Side-chain changes in a nanobody designed against a HIT domain-containing protein

The target, a HIT domain-containing protein from the Terrabacteria group (possibly one domain of it): MDIFCKIINNEIPSYTIYEDEIVKVFLDVNPNHIGHTLIVPKKHYQDFFDIDEEALHHILKVAKEIAALLKERLNYDGISLCENNGLGQEVKHFHLHLIPKYNNEEKLSLEEVYNKLK

The starting binder, a nanobody of 121 residues: QVQLVESGGGLVQAGGSLRLSCAASGFTYDNLIYRWYRQAPGKEREWVAAIKSKGDDGYYADSVKGRFTISRDNAKNTVYLQMNSLKPEDTAVYYCNVFTILPGWRILEYWGQGTQVTVSA

In silico complex, binder last:
């Protein structure tokens, strides 16, 4: 049972932005930029090569919605989507990163970012 | 030096109440997560409740939801578990756990020594 499984089951509290039967969406607690968000399937898939197409499709649909929310509330100037496999995958549970980018980034705490997004 | 000091355990009859305390000191991280776990004889340790160092929401295992309340007093760096409507199956050693998530999703965590709770039928 990995750390994301524990977040999904609420054993580890998170800054949850969205949740449905397939995914949980929460802030990275050590963000690259404000609003750095993870979309995590509730079923365990190890990586991109393991995840089935229906789950991946749902994750990307949610990613579009979350990216729109991030734009509305944080007004990013760009956004990167990435998923690491092998080297660089720090938790062996599929997760999609949404990483906003800013020309002039505000200094906000995780709690302040969460309050803007919830 | 990190220290976790639990107190408040004891013997109580079914239907009764106890309040556990966990005094935490020596932490320098600003995003701490406080948790209570319990372990009954012959069973694996199980999660009971969690609360972030910031925010007001407690999280609970299904077996205790509605009966137990986790809270914190930031001025005292103390976390509480109010246990109401106790049942014999709540009998266990209760452990305080404090942790933070470091870069790379690594966990740095500490455990208390535990306090015994015994609920007689």
């Amino acid at each position: 049972m990995d750390i994301f499984c524990k977040i999904i089951n609420n054993e580890i509290p998170s800054y949850t932005i969205y949740e449905d039967e397939i995914v949980k969406v929460f802030l990275d607690v050590n963000p690259n930029h404000i609003g750095h968000t993870l979309i995590v399937p509730k079923k365990h898939y190890q990586d991109f090569f393991d995840i089935d197409e229906e789950a991946l499709h749902h994750i990307l649909k949610v990613a579009k919605e979350i990216a729109a929310l991030l734009k509305e509330r944080l007004n990013y100037d760009g956004i990167s989507l990435c998923e690491n496999n092998g080297l660089g995958q720090e938790v062996k549970h599929f997760h999609l990163h949404l990483i906003p980018k800013y020309n002039n980034e505000e200094k906000l705490s995780l709690e302040e970012v969460y309050n803007k997004l919830k | 030096q990190v220290q976790l000091v639990e107190s408040g355990g004891g013997l109580v009859q079914a239907g009764g109440s106890l309040r556990l305390s966990c005094a935490a000191s020596g932490f320098t991280y600003d995003n701490l997560i406080y948790r209570w776990y319990r372990q009954a004889p012959g069973k694996e340790r199980e999660w009971v409740a969690a609360i972030k160092s910031k925010g007001d929401d407690g999280y609970y295992a299904d077996s205790v939801k509605g009966r137990f309340t986790i809270s914190r007093d930031n001025a005292k760096n103390t976390v509480y578990l109010q246990m109401n409507s106790l049942k014999p199956e709540d009998t266990a050693v209760y452990y305080c756990n404090v942790f933070t998530i470091l870069p790379g999703w690594r966990i740095l965590e500490y455990w208390g020594q535990g306090t015994q709770v015994t609920v007689s039928a």

The site centers on a target loop running from Asn10 to Tyr15. Around it lie helical residues Ile3, Phe4 and Ile7, strand residues Phe26 and Leu38, the loops bearing Asp28 to Asn30 and Glu90 to Val91, and a helix carrying Leu110, Glu111 and Tyr114. The binder meets it with all three of its variable loops (CDR1, CDR2 and CDR3) and some framework. Numbering is sequential along each chain and follows no antibody scheme.

All structures here are modeled, so every effect on binding is a prediction and not a measurement. Each design is built on the running best, initially the starting binder, and the changes are always to binder residues.

The first design changes Ala50 to Met in CDR2 and Trp105 to Tyr in CDR3. In silico, its affinity declines sharply relative to the running best. Ala50 sits against target Pro13, while Trp105 nestles among target Ile3, Phe4, Ile7, Phe26, Asp28, Val29, Leu38 and Val91. The variant has no reliable bound arrangement, so its contacts cannot be read. Tyrosine may fill that largely hydrophobic pocket poorly, or methionine may crowd Pro13. Neither change is kept.

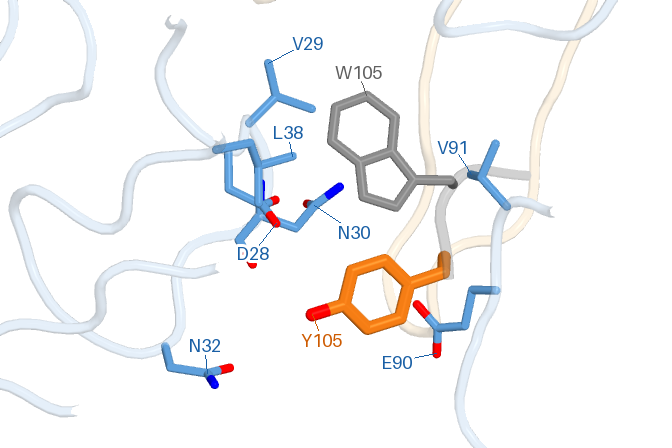
Trp105 to Tyr, with the variant laid onto the earlier design's pose, showing the old side chain in gray, the new one in orange and target residues including Asp28, Val29, Leu38 and Val91 in blue. Throughout, dashed lines are the polar contacts of just the one model drawn; a bond that most other predictions lack is treated as absent in the text.

Lys54 to Arg with Gly55 to Asn, both in CDR2, versus the running best: the predicted advantage goes to the running best. Both original residues only graze target Glu111. Asn55 now donates a hydrogen bond to it, while Arg54 finds no lasting partner. An exposed hydrogen bond competes with water and may be worth little, but the contacts do not really explain the decline. The pair is dropped.

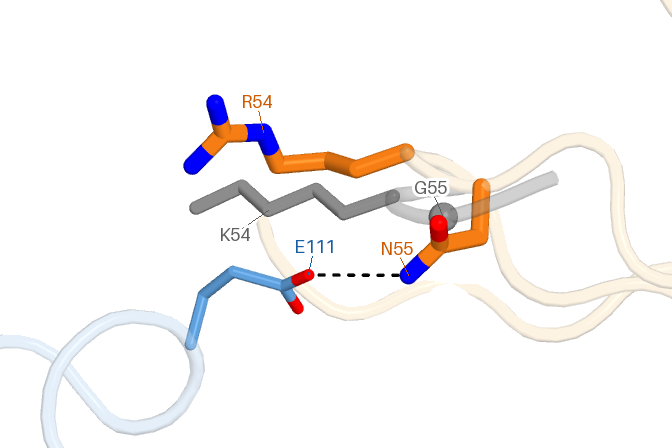
Gly55 to Asn and Lys54 to Arg, shown with target Glu111.

Lys52 to Met, in CDR2, likely makes a tighter binder than the running best. The lysine lies against target Pro13 and Tyr15, and the methionine keeps both and adds Ser14. These rings offer a lysine no countercharge, so an uncharged, flexible chain of similar length probably suits them better. Met52 is carried forward.

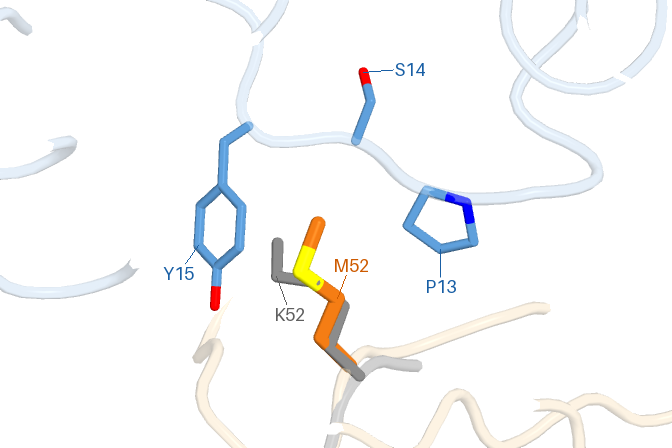
Lys52 to Met beside target Pro13, Ser14 and Tyr15.

With Ala50 to Gly in CDR2 and Pro103 to Ala in CDR3, the predicted grip on the target is far looser than before. The original residues rest on target Pro13 and Asn30 respectively, and the variant cannot be placed on the target with confidence. Both changes remove contact surface and free the backbone, and losing the proline could unsettle the loop that presents Trp105. Either could be responsible, and both are discarded.

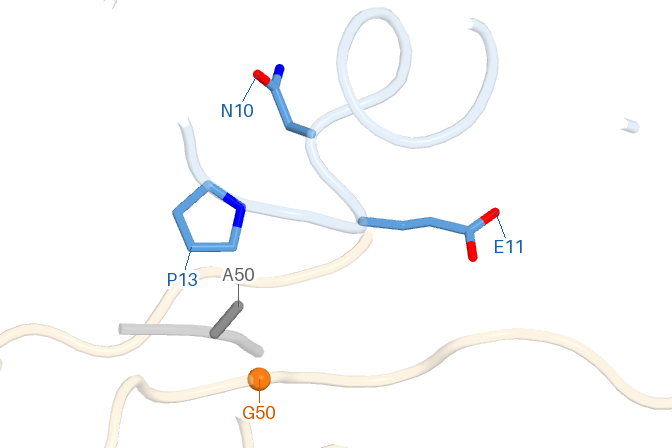
Ala50 to Gly near target Asn10, Glu11 and Pro13.

The binder is next changed by Asn31 to Arg in CDR1 and Gly104 to Lys in CDR3. What follows for predicted binding is enhancement. Asn31 only brushes target Tyr15 and Leu110, whereas the longer arginine lies along Leu110 and forms a salt bridge with Glu111. Lys104 settles against target Glu90, which the glycine hardly reaches. Each change puts a positive charge near an acidic residue, a plausible source of the gain, though this design cannot divide the credit. Both join the running best.

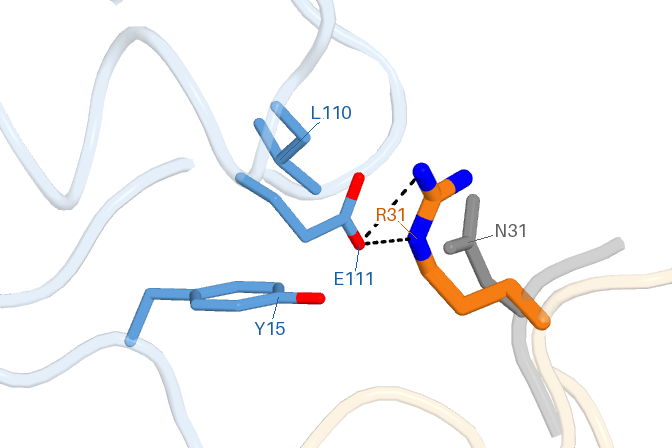
Asn31 to Arg with target Tyr15, Leu110 and Glu111.

In silico, the affinity of the variant with Lys54 to Leu in CDR2 and Ile101 to Asn in CDR3 falls far below the running best. Lys54 by now rests against target Glu111, and leucine does the same without the complementary charge. Ile101 touches target Ile3 and Val29 and makes a backbone hydrogen bond to Asn30, of which asparagine retains only the Val29 contact. The binder also loses the salt bridges from Arg31 to Glu111 and from Arg35 to Glu11, along with the contact of Pro103 with Asn30. A polar group on a hydrophobic patch may be disturbing the whole fit, although Leu54 could contribute. The running best stands.

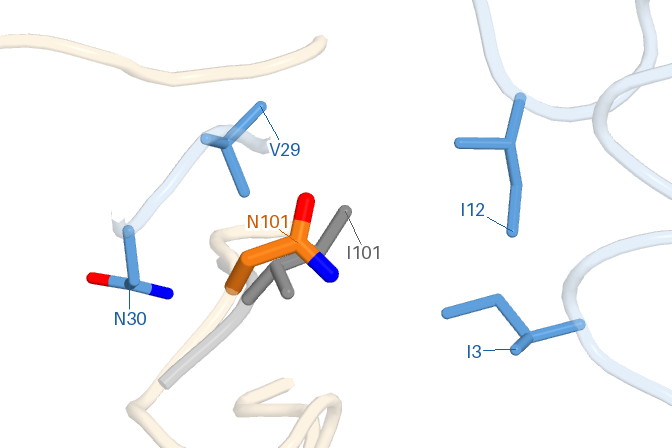
Ile101 to Asn among target Ile3, Ile12, Val29 and Asn30.

Ile51 to Leu with Tyr59 to Ala, both in CDR2, against the running best: modeled binding favors the running best. Position 51 scarcely reaches target Pro13 with either side chain. Tyr59 covers target Asn10 and Pro13, while alanine only skims Asn10. Nearby, binder Arg35 loses its salt bridge to Glu11, and Tyr37 no longer presses against that residue. Removal of the aromatic ring is the likelier cause, though it is not tested alone. Neither change is retained.

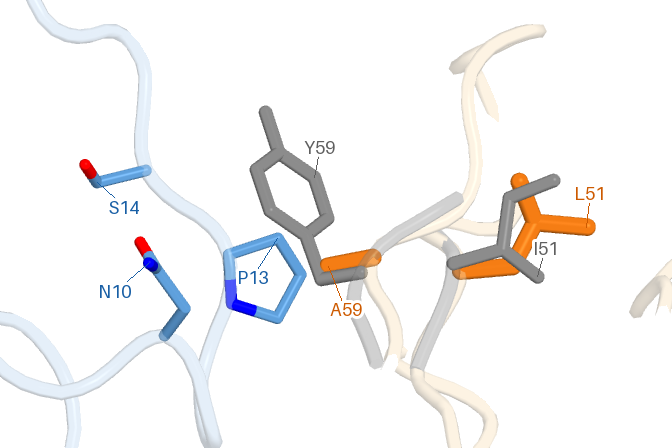
Tyr59 to Ala and Ile51 to Leu beside target Asn10, Pro13 and Ser14.

Lys54 to Thr in CDR2 with Leu102 to Ile in CDR3 likely makes a looser binder than the running best. Threonine stays against target Glu111 and adds hydrogen bonds to it and to Tyr15, and binder Trp105 regains a contact with Val29. However, the backbone hydrogen bond from position 102 to target Asn30 gives way to a faint touch. Isoleucine branches close to the backbone and may distort it there, and losing the lysine's charge may also cost something. The pair is set aside.

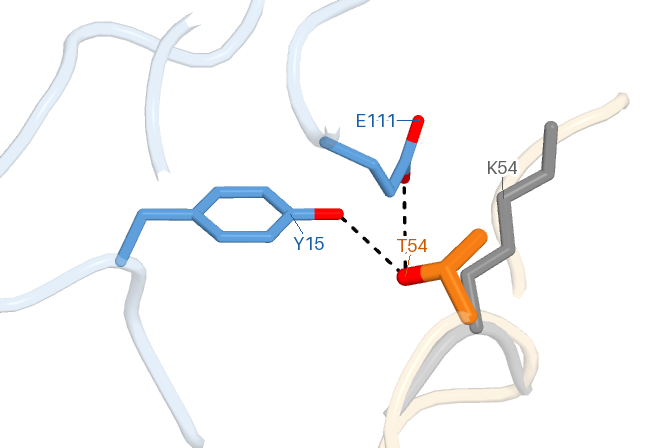
Lys54 to Thr with target Tyr15 and Glu111.

With Gly55 to Glu in CDR2 and Phe99 to Leu in CDR3, the computed grip on the target is tighter than before. Gly55 has no persistent contact in the running best, while glutamate lies against target Tyr15 and Tyr114, despite coming close to the like charge of Glu111. Leu99 keeps the phenylalanine's contact with target Ile12. Binder Arg35 adds a hydrogen bond to the backbone of Glu11, and Trp105 picks up Val29. The gain could come from covering the tyrosines or from a better fit of the smaller leucine. Both changes are carried forward.

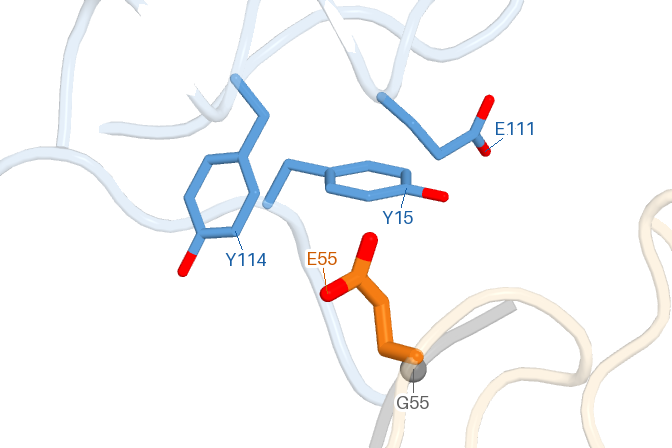
Gly55 to Glu among target Tyr15, Glu111 and Tyr114.

The binder is then changed by Ile101 to Leu in CDR3. The predicted result is no net effect on binding. Leucine holds on to target Val29 but gives up Ile3 and the backbone hydrogen bond to Asn30, and binder Pro103 also slips off Asn30. Asparagine lost these same contacts in a much poorer design, which suggests that hydrophobic character at 101 matters more than the exact contacts. Ile101 stays.

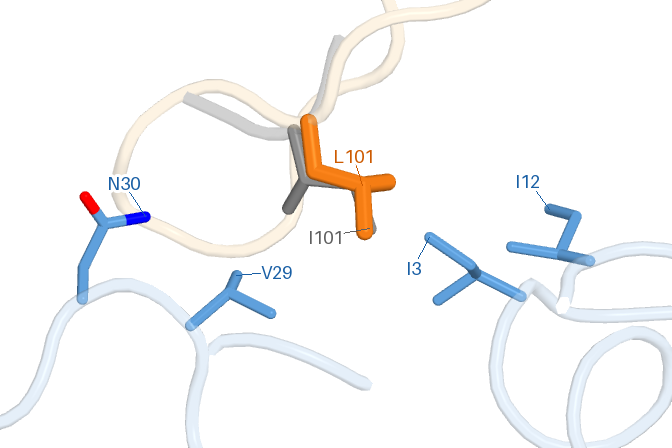
Ile101 to Leu near target Ile3, Ile12, Val29 and Asn30.

In silico, the affinity of the Glu55 to Asn variant is on par with the running best. This CDR2 position now only grazes target Tyr15 and Tyr114, but it no longer sets a negative charge beside Glu111. Lost packing and relieved repulsion may cancel, or the position may simply contribute little. Glu55 remains.

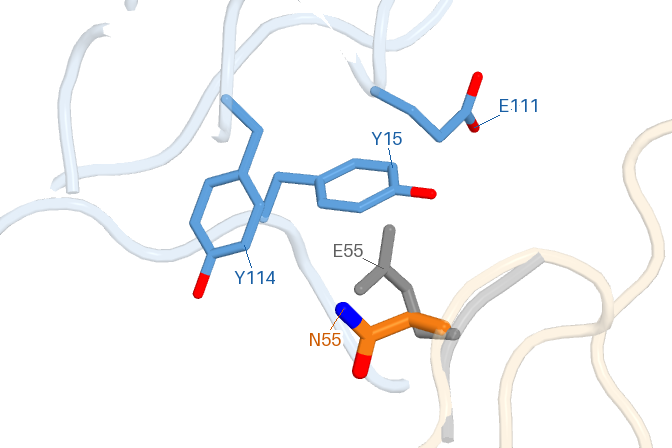
Glu55 to Asn with target Tyr15, Glu111 and Tyr114.

Ala50 to Ile in CDR2 with Leu102 to Ile in CDR3, versus the running best: a large predicted advantage to the running best. Ile50 touches target Glu11 as well as Pro13, but binder Tyr37 loses its hydrogen bond and packing with Glu11, and Met52 comes away from Ser14. Ile102 again lacks the backbone hydrogen bond to Asn30. The decline is steeper than in the earlier Ile102 design, hinting that bulk at 50 displaces its neighbors, though the two designs differ elsewhere too. Both changes are dropped.

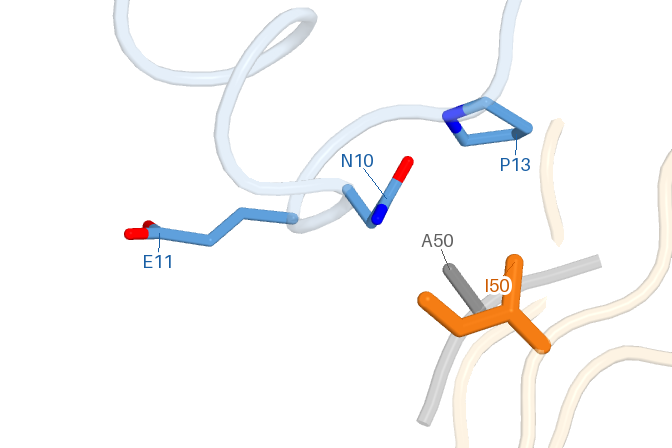
Ala50 to Ile beside target Asn10, Glu11 and Pro13.

Ile101 to Asp with Ile107 to Ser, both in CDR3, likely makes a far looser binder than the running best. Both isoleucines lean on target Ile3, and Ile101 also meets Val29 and Asn30. No trustworthy complex emerges for the variant. A charge and a small hydroxyl group are probably poor substitutes on this greasy surface, where they would have to shed water with little in return. Both isoleucines stay.

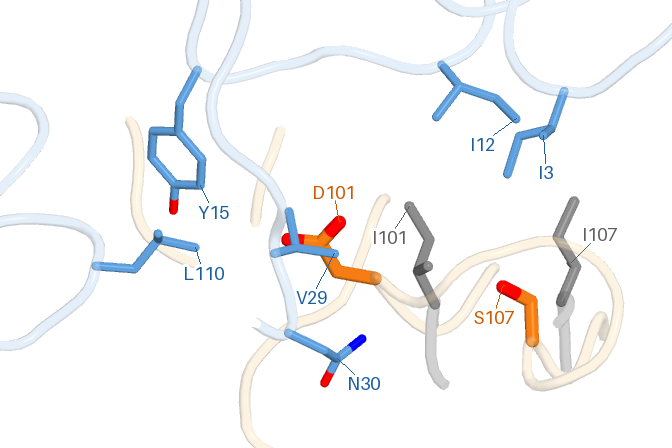
Ile101 to Asp and Ile107 to Ser, with the variant laid onto the earlier design's pose, near target Ile3, Ile12, Val29 and Asn30.

With Lys104 to Gly, which restores the starting residue in CDR3, the modeled grip is no tighter or looser than before. The contact with target Glu90 fades to almost nothing, apparently at no cost. This points to Arg31 as the more likely source of the earlier joint gain, although the binder has changed since then. Lys104 remains in the running best.

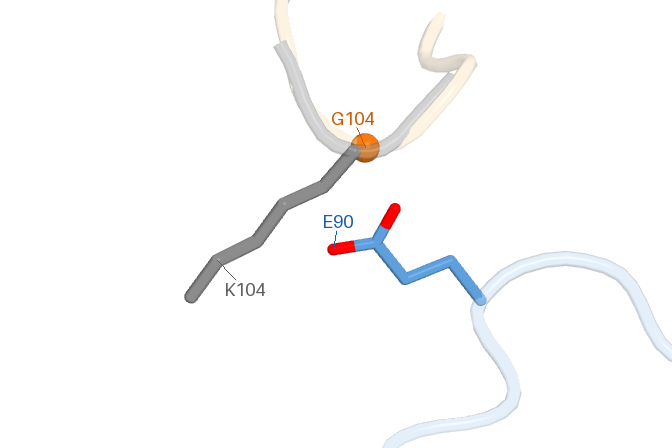
Lys104 to Gly beside target Glu90.

The binder is changed by Ile107 to Met in CDR3, and what follows for computed binding is no net effect. Methionine rests on target Ile3 just as isoleucine does, so this spot seems to accept hydrophobic side chains of different shapes. Ile107 is retained.

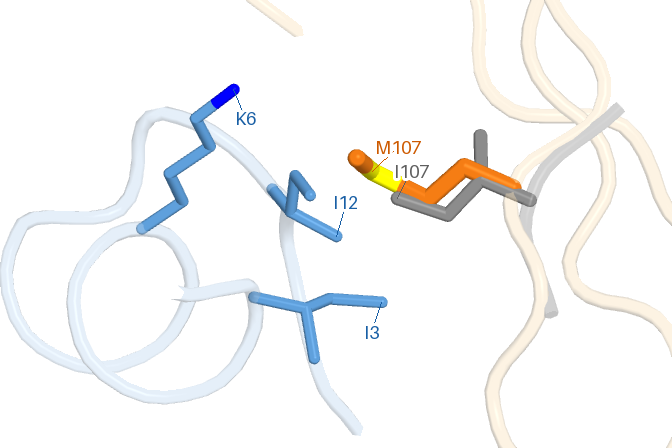
Ile107 to Met near target Ile3, Lys6 and Ile12.

In silico, the variant with Arg31 to Tyr and Ile33 to Val, both in CDR1, matches the running best in affinity. Position 31 trades target Leu110 and the Glu111 salt bridge for contact with Val29 and a hydrogen bond to the backbone of Pro13. Val33 still touches Pro13. Binder Asp30 now lies against Leu110 and hydrogen bonds to its backbone, while Trp105 loses Phe26 and Val29. The gains and losses appear to balance, so the salt bridge seems replaceable. The running best is unchanged.

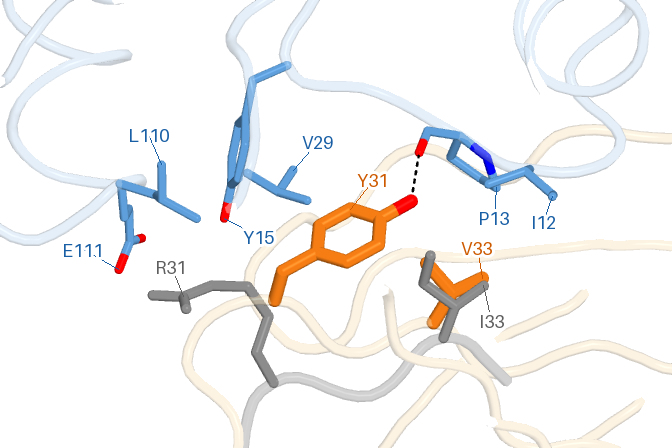
Arg31 to Tyr and Ile33 to Val among target Pro13, Val29, Leu110 and Glu111.

The best design overall carries Asn31 to Arg, Lys52 to Met, Gly55 to Glu, Phe99 to Leu and Gly104 to Lys. It is predicted to bind far better than the starting binder, with a confidently modeled interface.

Its sequence: QVQLVESGGGLVQAGGSLRLSCAASGFTYDRLIYRWYRQAPGKEREWVAAIMSKEDDGYYADSVKGRFTISRDNAKNTVYLQMNSLKPEDTAVYYCNVLTILPKWRILEYWGQGTQVTVSA

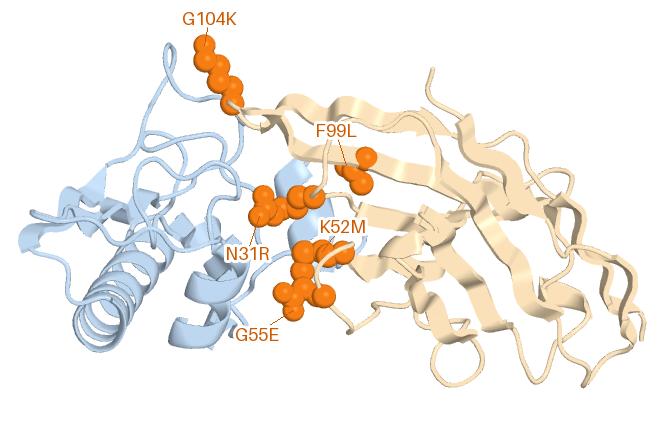
The whole final complex, with the target in pale blue, the binder in pale orange and the side chains that differ from the start as orange spheres.

The predictions favor a binder that covers this target's hydrophobic surface with CDR3. Trp105 occupies the pocket lined by target Ile3, Phe4, Ile7, Phe26, Leu38 and Val91, with Ile or Leu at 101, Ile or Met at 107, and Leu99 on target Ile12. Leu102 and Pro103 hold the loop against target Asn30. Around target Pro13, the favored arrangement is a small Ala50, an uncharged Met52 (the only gain traced to a single change) and an aromatic Tyr59. Binder Arg35 and Tyr37 supply the salt bridge and hydrogen bonds to target Glu11, with Trp47 packed alongside.

The rim appears more permissive. Arg31 pairs well with target Glu111, though tyrosine serves alongside Val33, and position 55 accepts Glu or Asn while 104 accepts Lys or Gly. The predictions argue against polar residues at 101 and 107, isoleucine at 102, shrinking or enlarging Ala50, and replacing Lys54, Tyr59, Pro103 or Trp105, with the caution that each of these was tried only alongside another change.